# Editing an antibody Fv against a Bacillales post-transcriptional regulator

The target is a post-transcriptional regulator from Bacillales.

Target sequence: MPEHELMQCIEELCNSKAREFRMYGYENVTGEQVWACVSENYRRGWPRLNRLVNDIISLKANRFMNWLMLSVYKDDDDKNEKK

Starting Fv, numbered sequentially along each chain: VH: DVQLQESGPSLVKPSQTLSLTCSVTGDSVTRQSWSWIRKFPGNRLEYMGFVLTNGVIFYNPSLKSRISITRDTSKNQYYLDLNSVTTEDTATYYCANVRLTYWGQGTLVTVSA VL: DIVLTQSPATLSVTPGNSVSLSCRASQSIGNYVHWYQQKSHESPRLLIKYASTRLSGIPSRFSGSGSGTDFTLSINSVETEDFGMYFCQQVRDVPFTFGGGTKLEIK

In silico complex, binder last:
Amino acid sequence: MPEHELMQCIEELCNSKAREFRMYGYENVTGEQVWACVSENYRRGWPRLNRLVNDIISLKANRFMNWLMLSVYKDDDDKNEKK
Amino acid sequence: DVQLQESGPSLVKPSQTLSLTCSVTGDSVTRQSWSWIRKFPGNRLEYMGFVLTNGVIFYNPSLKSRISITRDTSKNQYYLDLNSVTTEDTATYYCANVRLTYWGQGTLVTVSA
Amino acid sequence: DIVLTQSPATLSVTPGNSVSLSCRASQSIGNYVHWYQQKSHESPRLLIKYASTRLSGIPSRFSGSGSGTDFTLSINSVETEDFGMYFCQQVRDVPFTFGGGTKLEIK
């Protein structure tokens, strides 16, 4: 599969997932945020296409929300470190 | 330490918009994620919605299309707007961070003709 | 929405005795349960996060247990300042729903 077709497929899947989350009541969710969440572990290497697609499609709102809330946990860690 | 304080009207008429302000001190309103919680008569708690530091917003489907949560960086405040209220919206309203470790003192809002 | 059912609605206890408060979820929520205390005219106070992790500053007489659908908050040797309302909350899926509360009162 040509690389540009792969990236377009990823973008479309992530935008569709973001729209699904917006229908659940999340506002301002973007496909870029969905991709950032899904691809967090891909820094060591990209998976096969079927797994990549499944990772996007199977992403649940609570998993995505937990990922987004990392900054809240980092703030607690920062406060603890300052002591 | 982070401190939160609600302000707004204590009495709102049916069909009007309930508007509340949460004033944040001890941290920037954009550095944390914030929520609105309400407690009905009879001790039922409801998580109304939240705004995250990156701007993502969640609204409880039970409040669909009636609720809006916004922030104002220059005033270090965030807001609740609840449209088209009825007597069933009478509750004590709390501002809090998303993880509910910091709470305002709460403000009772009565919806009555 | 995930429904949390707390029991009993009211629990009367003599200071010094131990109690257990129940919270049941309508579906499995792993350990994604928080417990709050709310005294009269005060805001809720987070006691236990993720079923069993006590927050800093919370007395060791408070403990939480359970996973899946059944969760318990235990108060060992209740003190007079412990009387008030106790709520569980699920944090598995939005909206994060609360139980109906248990009132802990003096016998």

All structures and outcomes here are computed predictions, untested by experiment.

## Step 1: VH p.Arg99Thr and p.Tyr102Gly

Both edits fall in CDR-H3. The starting Fv has no reliable placement on the target, so the old contacts are unknown. How would binding shift with this pair?

Prediction: It would probably strengthen, and this design becomes the template for further edits. VH Thr99 rests against target Tyr73 and Asp76 and hydrogen-bonds to Asp76, while VH Gly102 makes no consistent contact. The short hydroxyl side chain may suit the carboxylate, but either edit could be responsible.

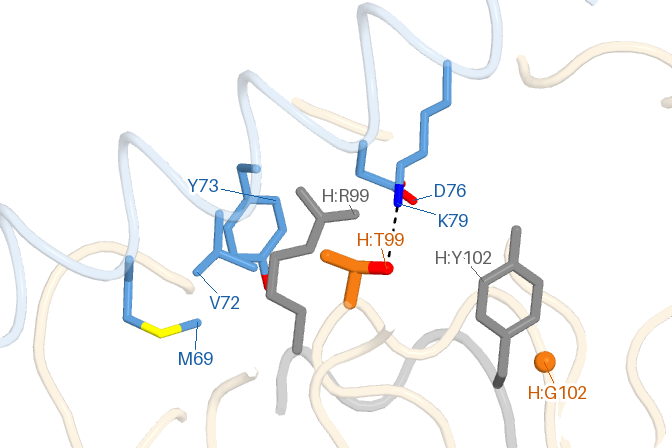
VH p.Arg99Thr and p.Tyr102Gly, with old side chains in gray, new ones in orange, and target residues including Tyr73 and Asp76 in blue. Only one of the repeated predictions is pictured each time, with dashes for its possible hydrogen bonds; some don't hold up in repeat predictions, and the text doesn't count them.

## Step 2: VH p.Thr99Arg and VL p.Asp93Glu

VH Thr99 hydrogen-bonds to target Asp76, and VL Asp93, in CDR-L3, to target Asn66. With these edits, how would the binder fare against the template?

Prediction: Likely worse, so the template stays. VH Arg99 still meets target Tyr73 and Asp76, while VL Glu93 only grazes target Asn62 and Asn66. Neither longer side chain keeps its hydrogen bond, which may explain the drop.

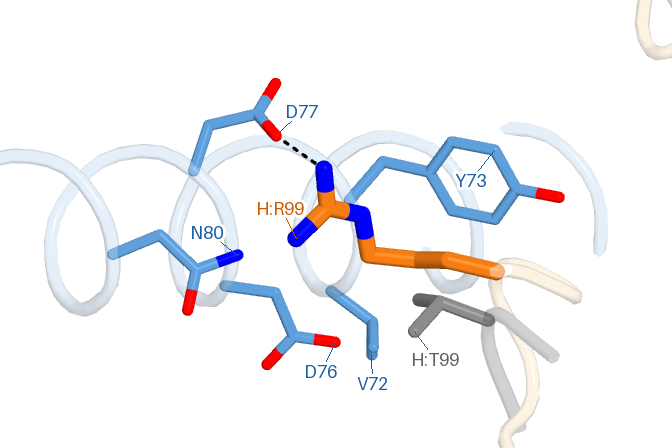
VH p.Thr99Arg near target Val72, Tyr73 and Asp76.

## Step 3: VL p.Tyr50Arg and p.Arg92Val

VL Tyr50, in CDR-L2, brushes target Tyr73 and Asp77. The backbone of VL Arg92, in CDR-L3, hydrogen-bonds to target Asn66. Do these edits impair binding?

Prediction: No, binding is left about the same, and neither edit is kept. VL Arg50 forms a salt bridge with target Asp77, but VL Val92 scarcely reaches target Asn66, and VL Tyr32 leaves target Leu70. Gains and losses may cancel.

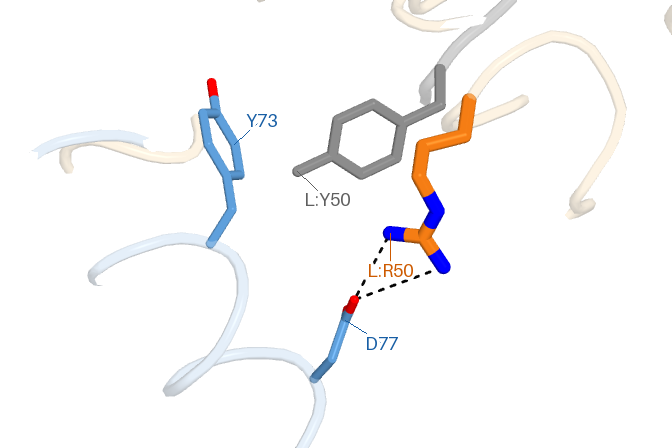
VL p.Tyr50Arg beside target Tyr73 and Asp77.

## Step 4: VL p.Val91Ile

VL Val91, in CDR-L3, lies against target Tyr73. Is binding gained or reduced with isoleucine?

Prediction: Gained, and the edit joins the template. VL Ile91 keeps the same partner, while VH Leu52 now meets target Met69 and VL Tyr50 settles against target Asp77. The extra carbon plausibly improves the fit beside the aromatic ring.

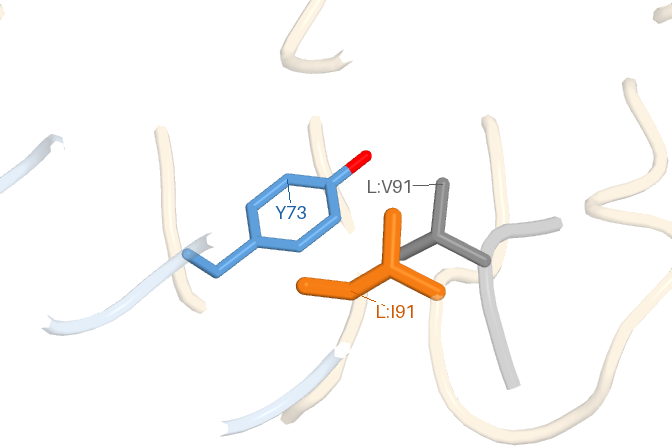
VL p.Val91Ile beside target Tyr73.

## Step 5: VH p.Tyr59Phe and VL p.Arg92Gln

VH Tyr59, in CDR-H2, has no stable contact, and VL Arg92 now only skims target Asn66. Were the binder to carry both edits, how would it compare with the template?

Prediction: Likely worse, so the pair is dropped. VH Phe59 grazes target Gly25 and Tyr26, and the VL Gln92 backbone hydrogen-bonds to target Asn66. VH Val98 gains target Val72 as VH Leu52 loses target Met69. These contacts do not clearly explain the decline.

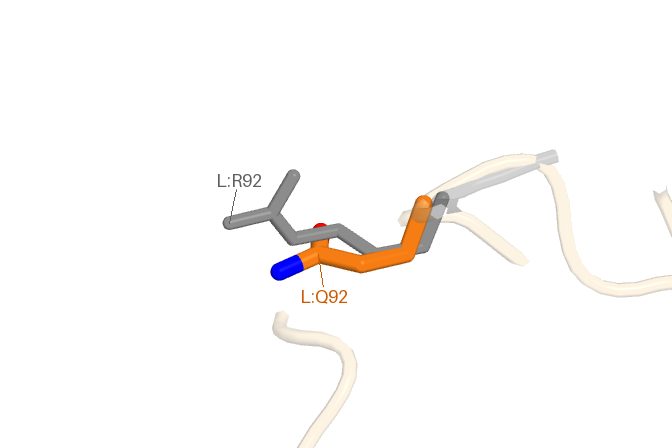
VL p.Arg92Gln, with no target residue near enough to draw.

## Step 6: VH p.Phe58Tyr

VH Phe58, in CDR-H2, leans on target Tyr26. How would binding shift with a hydroxyl added to its ring?

Prediction: It would probably not shift, and the template is unchanged. VH Tyr58 touches target Met65 as well as Tyr26. Either aromatic ring seems to serve here.

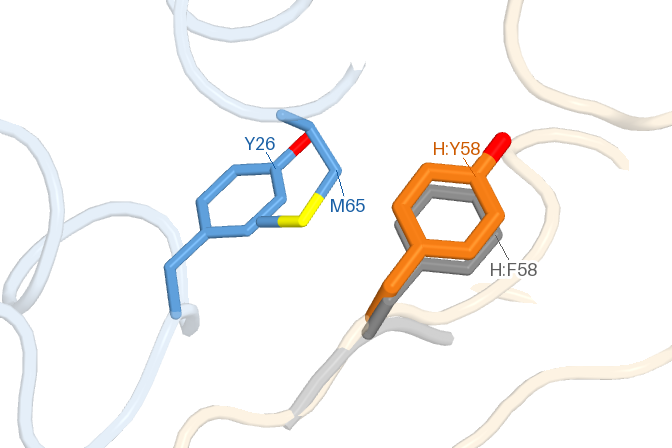
VH p.Phe58Tyr with target Tyr26 and Met65.

## Step 7: VH p.Tyr59Phe and VL p.Phe96Pro

VH Tyr59 has no regular partner, while VL Phe96, in CDR-L3, contacts target Met69 and Tyr73. Does this pair impair binding?

Prediction: No, it improves binding, and both edits enter the template. VH Phe59 lies along target Tyr24, Gly25 and Tyr26, its backbone hydrogen-bonding to Tyr26. VL Pro96 retains only target Met69.

VH Val56, Phe58 and Lys64 gain target Asn28, Met65 and Tyr24, respectively, while VH Phe50 and Leu52 give up some helix contacts. The smaller proline may let the Fv settle toward the target's Gly25–Val29 loop, though this step cannot apportion the credit.

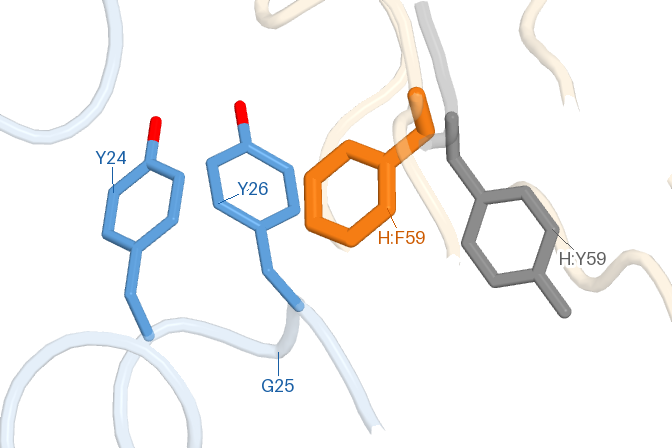
VH p.Tyr59Phe with target Tyr24, Gly25 and Tyr26.

## Step 8: VH p.Val56Tyr

VH Val56, in CDR-H2, nestles among target Asn28, Val29, Met65 and Leu68. Is binding gained or reduced with tyrosine?

Prediction: Sharply reduced, so valine stays. VH Tyr56 also reaches target Glu27 and Gln33, hydrogen-bonding to Gln33 and the Asn28 backbone. However, the backbone hydrogen bonds from VH Ile57 to target Glu27 and from VH Phe59 to target Tyr26 disappear. The bulky ring probably pries the loops apart, at a cost its own contacts cannot repay.

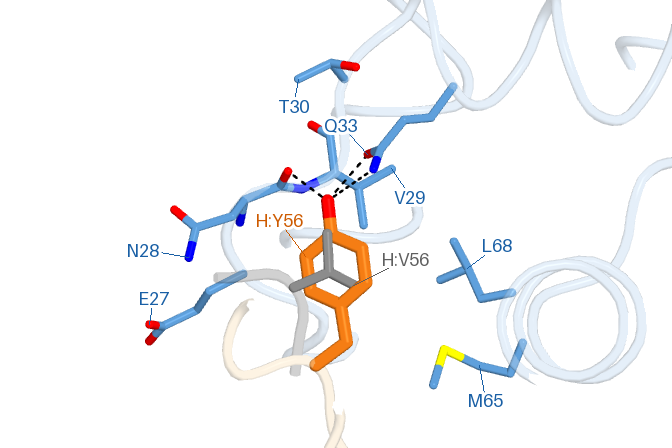
VH p.Val56Tyr among target Glu27, Asn28, Val29, Gln33, Met65 and Leu68.

## Step 9: VH p.Asn54Leu and p.Gly55Ser

In CDR-H2, VH Asn54 brushes target Asn28 and Gln33, and the VH Gly55 backbone hydrogen-bonds to target Asn28. How would binding shift with both replaced?

Prediction: It would likely weaken greatly, and the template stands. VH Leu54 takes over the backbone bond, while VH Ser55 only skims target Glu27 and Asn28. VH Ile57 and Phe59 again lose their backbone bonds. Glycine may allow a turn that serine resists, but leucine could also be at fault.

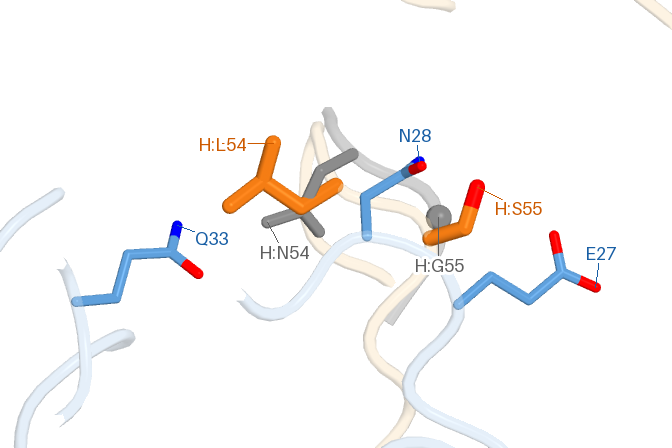
VH p.Asn54Leu and p.Gly55Ser near target Glu27, Asn28 and Gln33, with the old binder overlaid on the new pose.

## Step 10: VH p.Val56Ile and VL p.Val94Thr

VH Val56 contacts target Asn28, Val29, Met65 and Leu68. VL Val94, in CDR-L3, sits against target Asn62, Met65, Asn66 and Met69. How would the edited binder fare against the template?

Prediction: Likely worse, so both valines remain. VH Ile56 keeps the same partners, and VL Thr94 trades packing against target Asn62 for a hydrogen bond to its backbone. VH Ile57 loses its bond to target Glu27. Extra bulk at VH 56, or a polar group near the target's methionines, may be to blame.

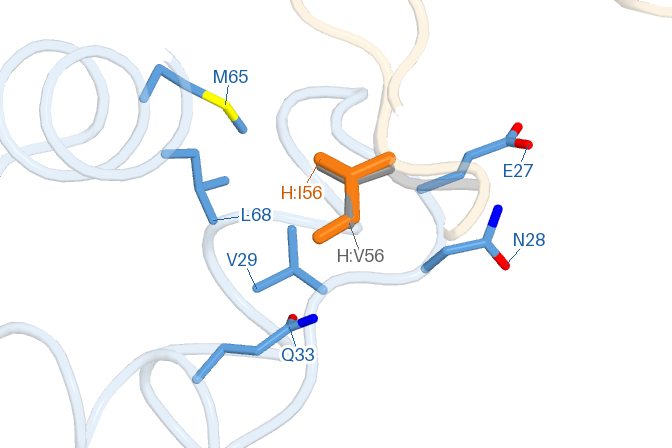
VH p.Val56Ile among target Asn28, Val29, Met65 and Leu68.

## Step 11: VL p.Arg92Ser and p.Asp93Gln

In this template, the VL Arg92 backbone hydrogen-bonds to target Asn66, which VL Asp93 only grazes. Do these edits impair binding?

Prediction: No, binding is left about as it was, and the template is retained. VL Ser92 keeps the backbone bond and VL Gln93 remains peripheral, suggesting that these side chains matter little in this pose.

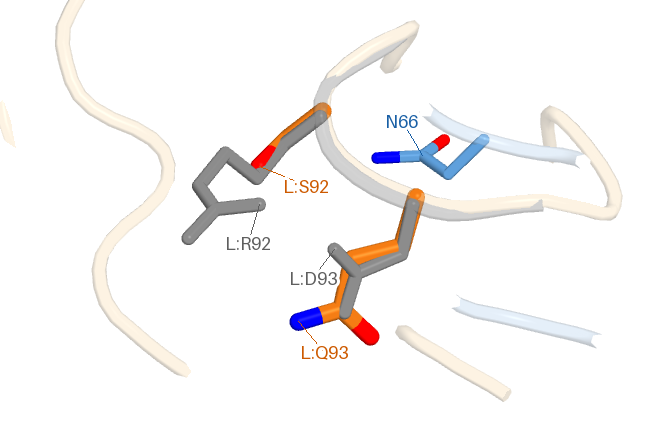
VL p.Arg92Ser and p.Asp93Gln near target Asn66.

## Step 12: VH p.Phe58Tyr and p.Val98Leu

VH Phe58 touches target Tyr26 and Met65, and VH Val98, in CDR-H3, touches target Val72. Is binding gained or reduced with this pair?

Prediction: Gained, and both edits are carried forward. VH Tyr58 keeps the same partners, while VH Leu98 spans target Val72 and Tyr73. Leucine's longer reach is a plausible reason, although VH p.Phe58Tyr was neutral alone only on an earlier template and could contribute here.

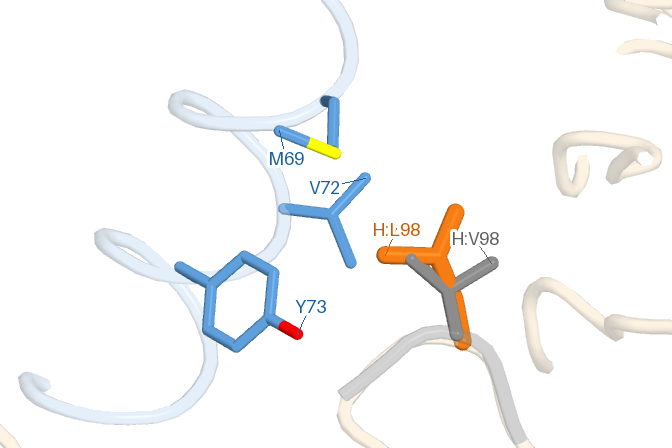
VH p.Val98Leu with target Met69, Val72 and Tyr73.

## Step 13: VH p.Phe59Tyr

VH Phe59 covers target Tyr24, Gly25 and Tyr26. How would binding shift if tyrosine returned?

Prediction: It would likely weaken, so phenylalanine stays. VH Tyr59 makes no lasting contact, VH Ile57 lets go of target Glu27, and VH Tyr58 leaves target Tyr26. This lone edit isolates the hydroxyl, which may be too bulky or too costly to strip of water in this pose.

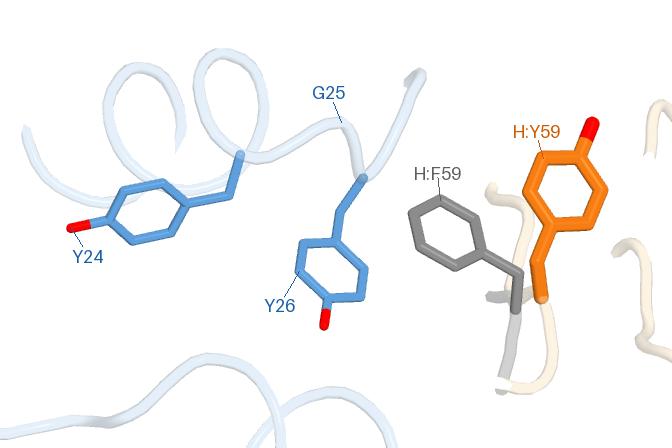
VH p.Phe59Tyr near target Tyr24, Gly25 and Tyr26.

## Step 14: VH p.Ile57Ala and p.Phe59Arg

VH Ile57, in CDR-H2, rests on target Glu27 and pairs with its backbone, while VH Phe59 covers target Tyr24 through Tyr26. How would a binder with both edits compare with the template?

Prediction: Likely worse, and neither is kept. VH Ala57 merely brushes target Tyr26 and Met65, and VH Arg59 hardly reaches target Tyr24. The bond to target Asn28 moves from VH Gly55 to VH Asn54, suggesting that the loop slips without its larger hydrophobic side chains.

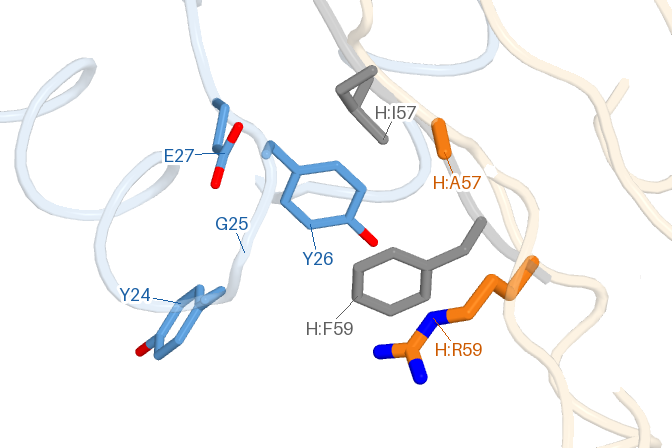
VH p.Ile57Ala and p.Phe59Arg near target Tyr24 through Glu27.

## Step 15: VH p.Phe59Asn and VL p.Tyr50Leu

VH Phe59 lies along target Tyr24 through Tyr26, and VL Tyr50 rests against target Asp77 and hydrogen-bonds to it. Do these edits impair binding?

Prediction: Yes, severely, so the template holds. Neither new residue maintains contact with the target. Asparagine lacks the broad nonpolar ring and leucine lacks the hydroxyl, so the pair probably loosens separate parts of the interface at once.

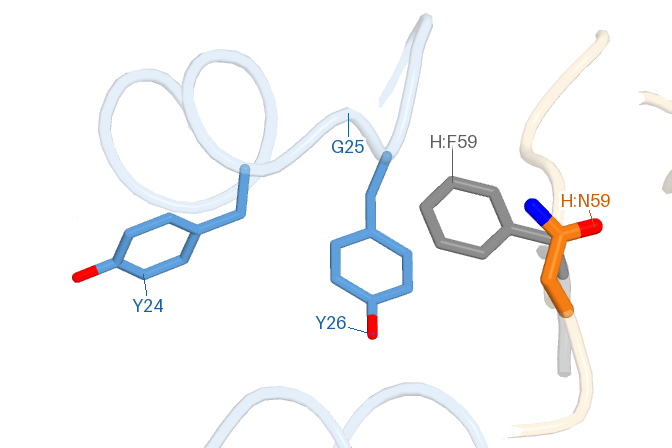
VH p.Phe59Asn near target Tyr24, Gly25 and Tyr26.

## The final design

The best design is the template from step 12. It carries VH p.Phe58Tyr, p.Tyr59Phe, p.Val98Leu, p.Arg99Thr and p.Tyr102Gly, with VL p.Val91Ile and p.Phe96Pro. Its predicted binding is far better than the starting Fv's, and its interface is confidently modelled.

Final sequence: VH: DVQLQESGPSLVKPSQTLSLTCSVTGDSVTRQSWSWIRKFPGNRLEYMGFVLTNGVIYFNPSLKSRISITRDTSKNQYYLDLNSVTTEDTATYYCANLTLTGWGQGTLVTVSA VL: DIVLTQSPATLSVTPGNSVSLSCRASQSIGNYVHWYQQKSHESPRLLIKYASTRLSGIPSRFSGSGSGTDFTLSINSVETEDFGMYFCQQIRDVPPTFGGGTKLEIK

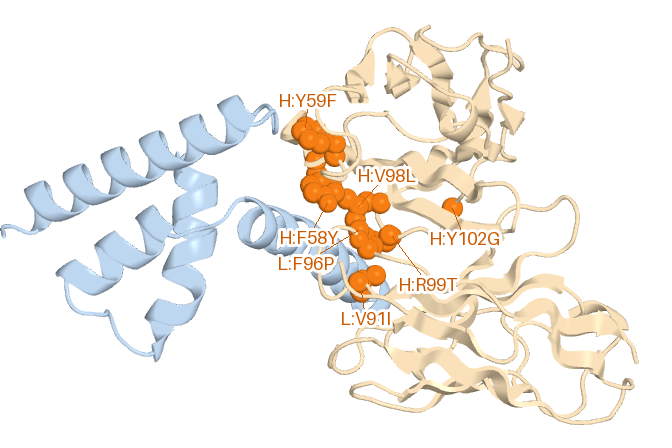
The final complex, with the target in pale blue, the binder in pale orange, and side chains that differ from the start as orange spheres.

## What this target wants from a binder

Along target Tyr24 through Val29, the predictions favor a close-fitting CDR-H2, with backbone hydrogen bonds from VH Gly55, Ile57 and Phe59. That fit goes with a compact valine at VH 56, an aromatic ring at VH 58 and phenylalanine at VH 59, whose benefit appears in designs that also carry VL Pro96.

On the helical surface, they favor medium-sized aliphatic side chains: VL Ile91 and VH Leu98 around target Tyr73, and VL Val94 by target Met65 and Met69. The acidic residues take polar partners, with VH Thr99 at target Asp76, and the VL Tyr50 hydroxyl and a VL Lys49 salt bridge at target Asp77. VL 92 and 93 tolerate some substitutions.

The predictions argue against extra bulk at VH 56, more polar side chains at VH 59, and replacing VH Asn54 and Gly55 together. New side-chain contacts appear to be a poor trade when they cost the backbone pairing between CDR-H2 and the target loop.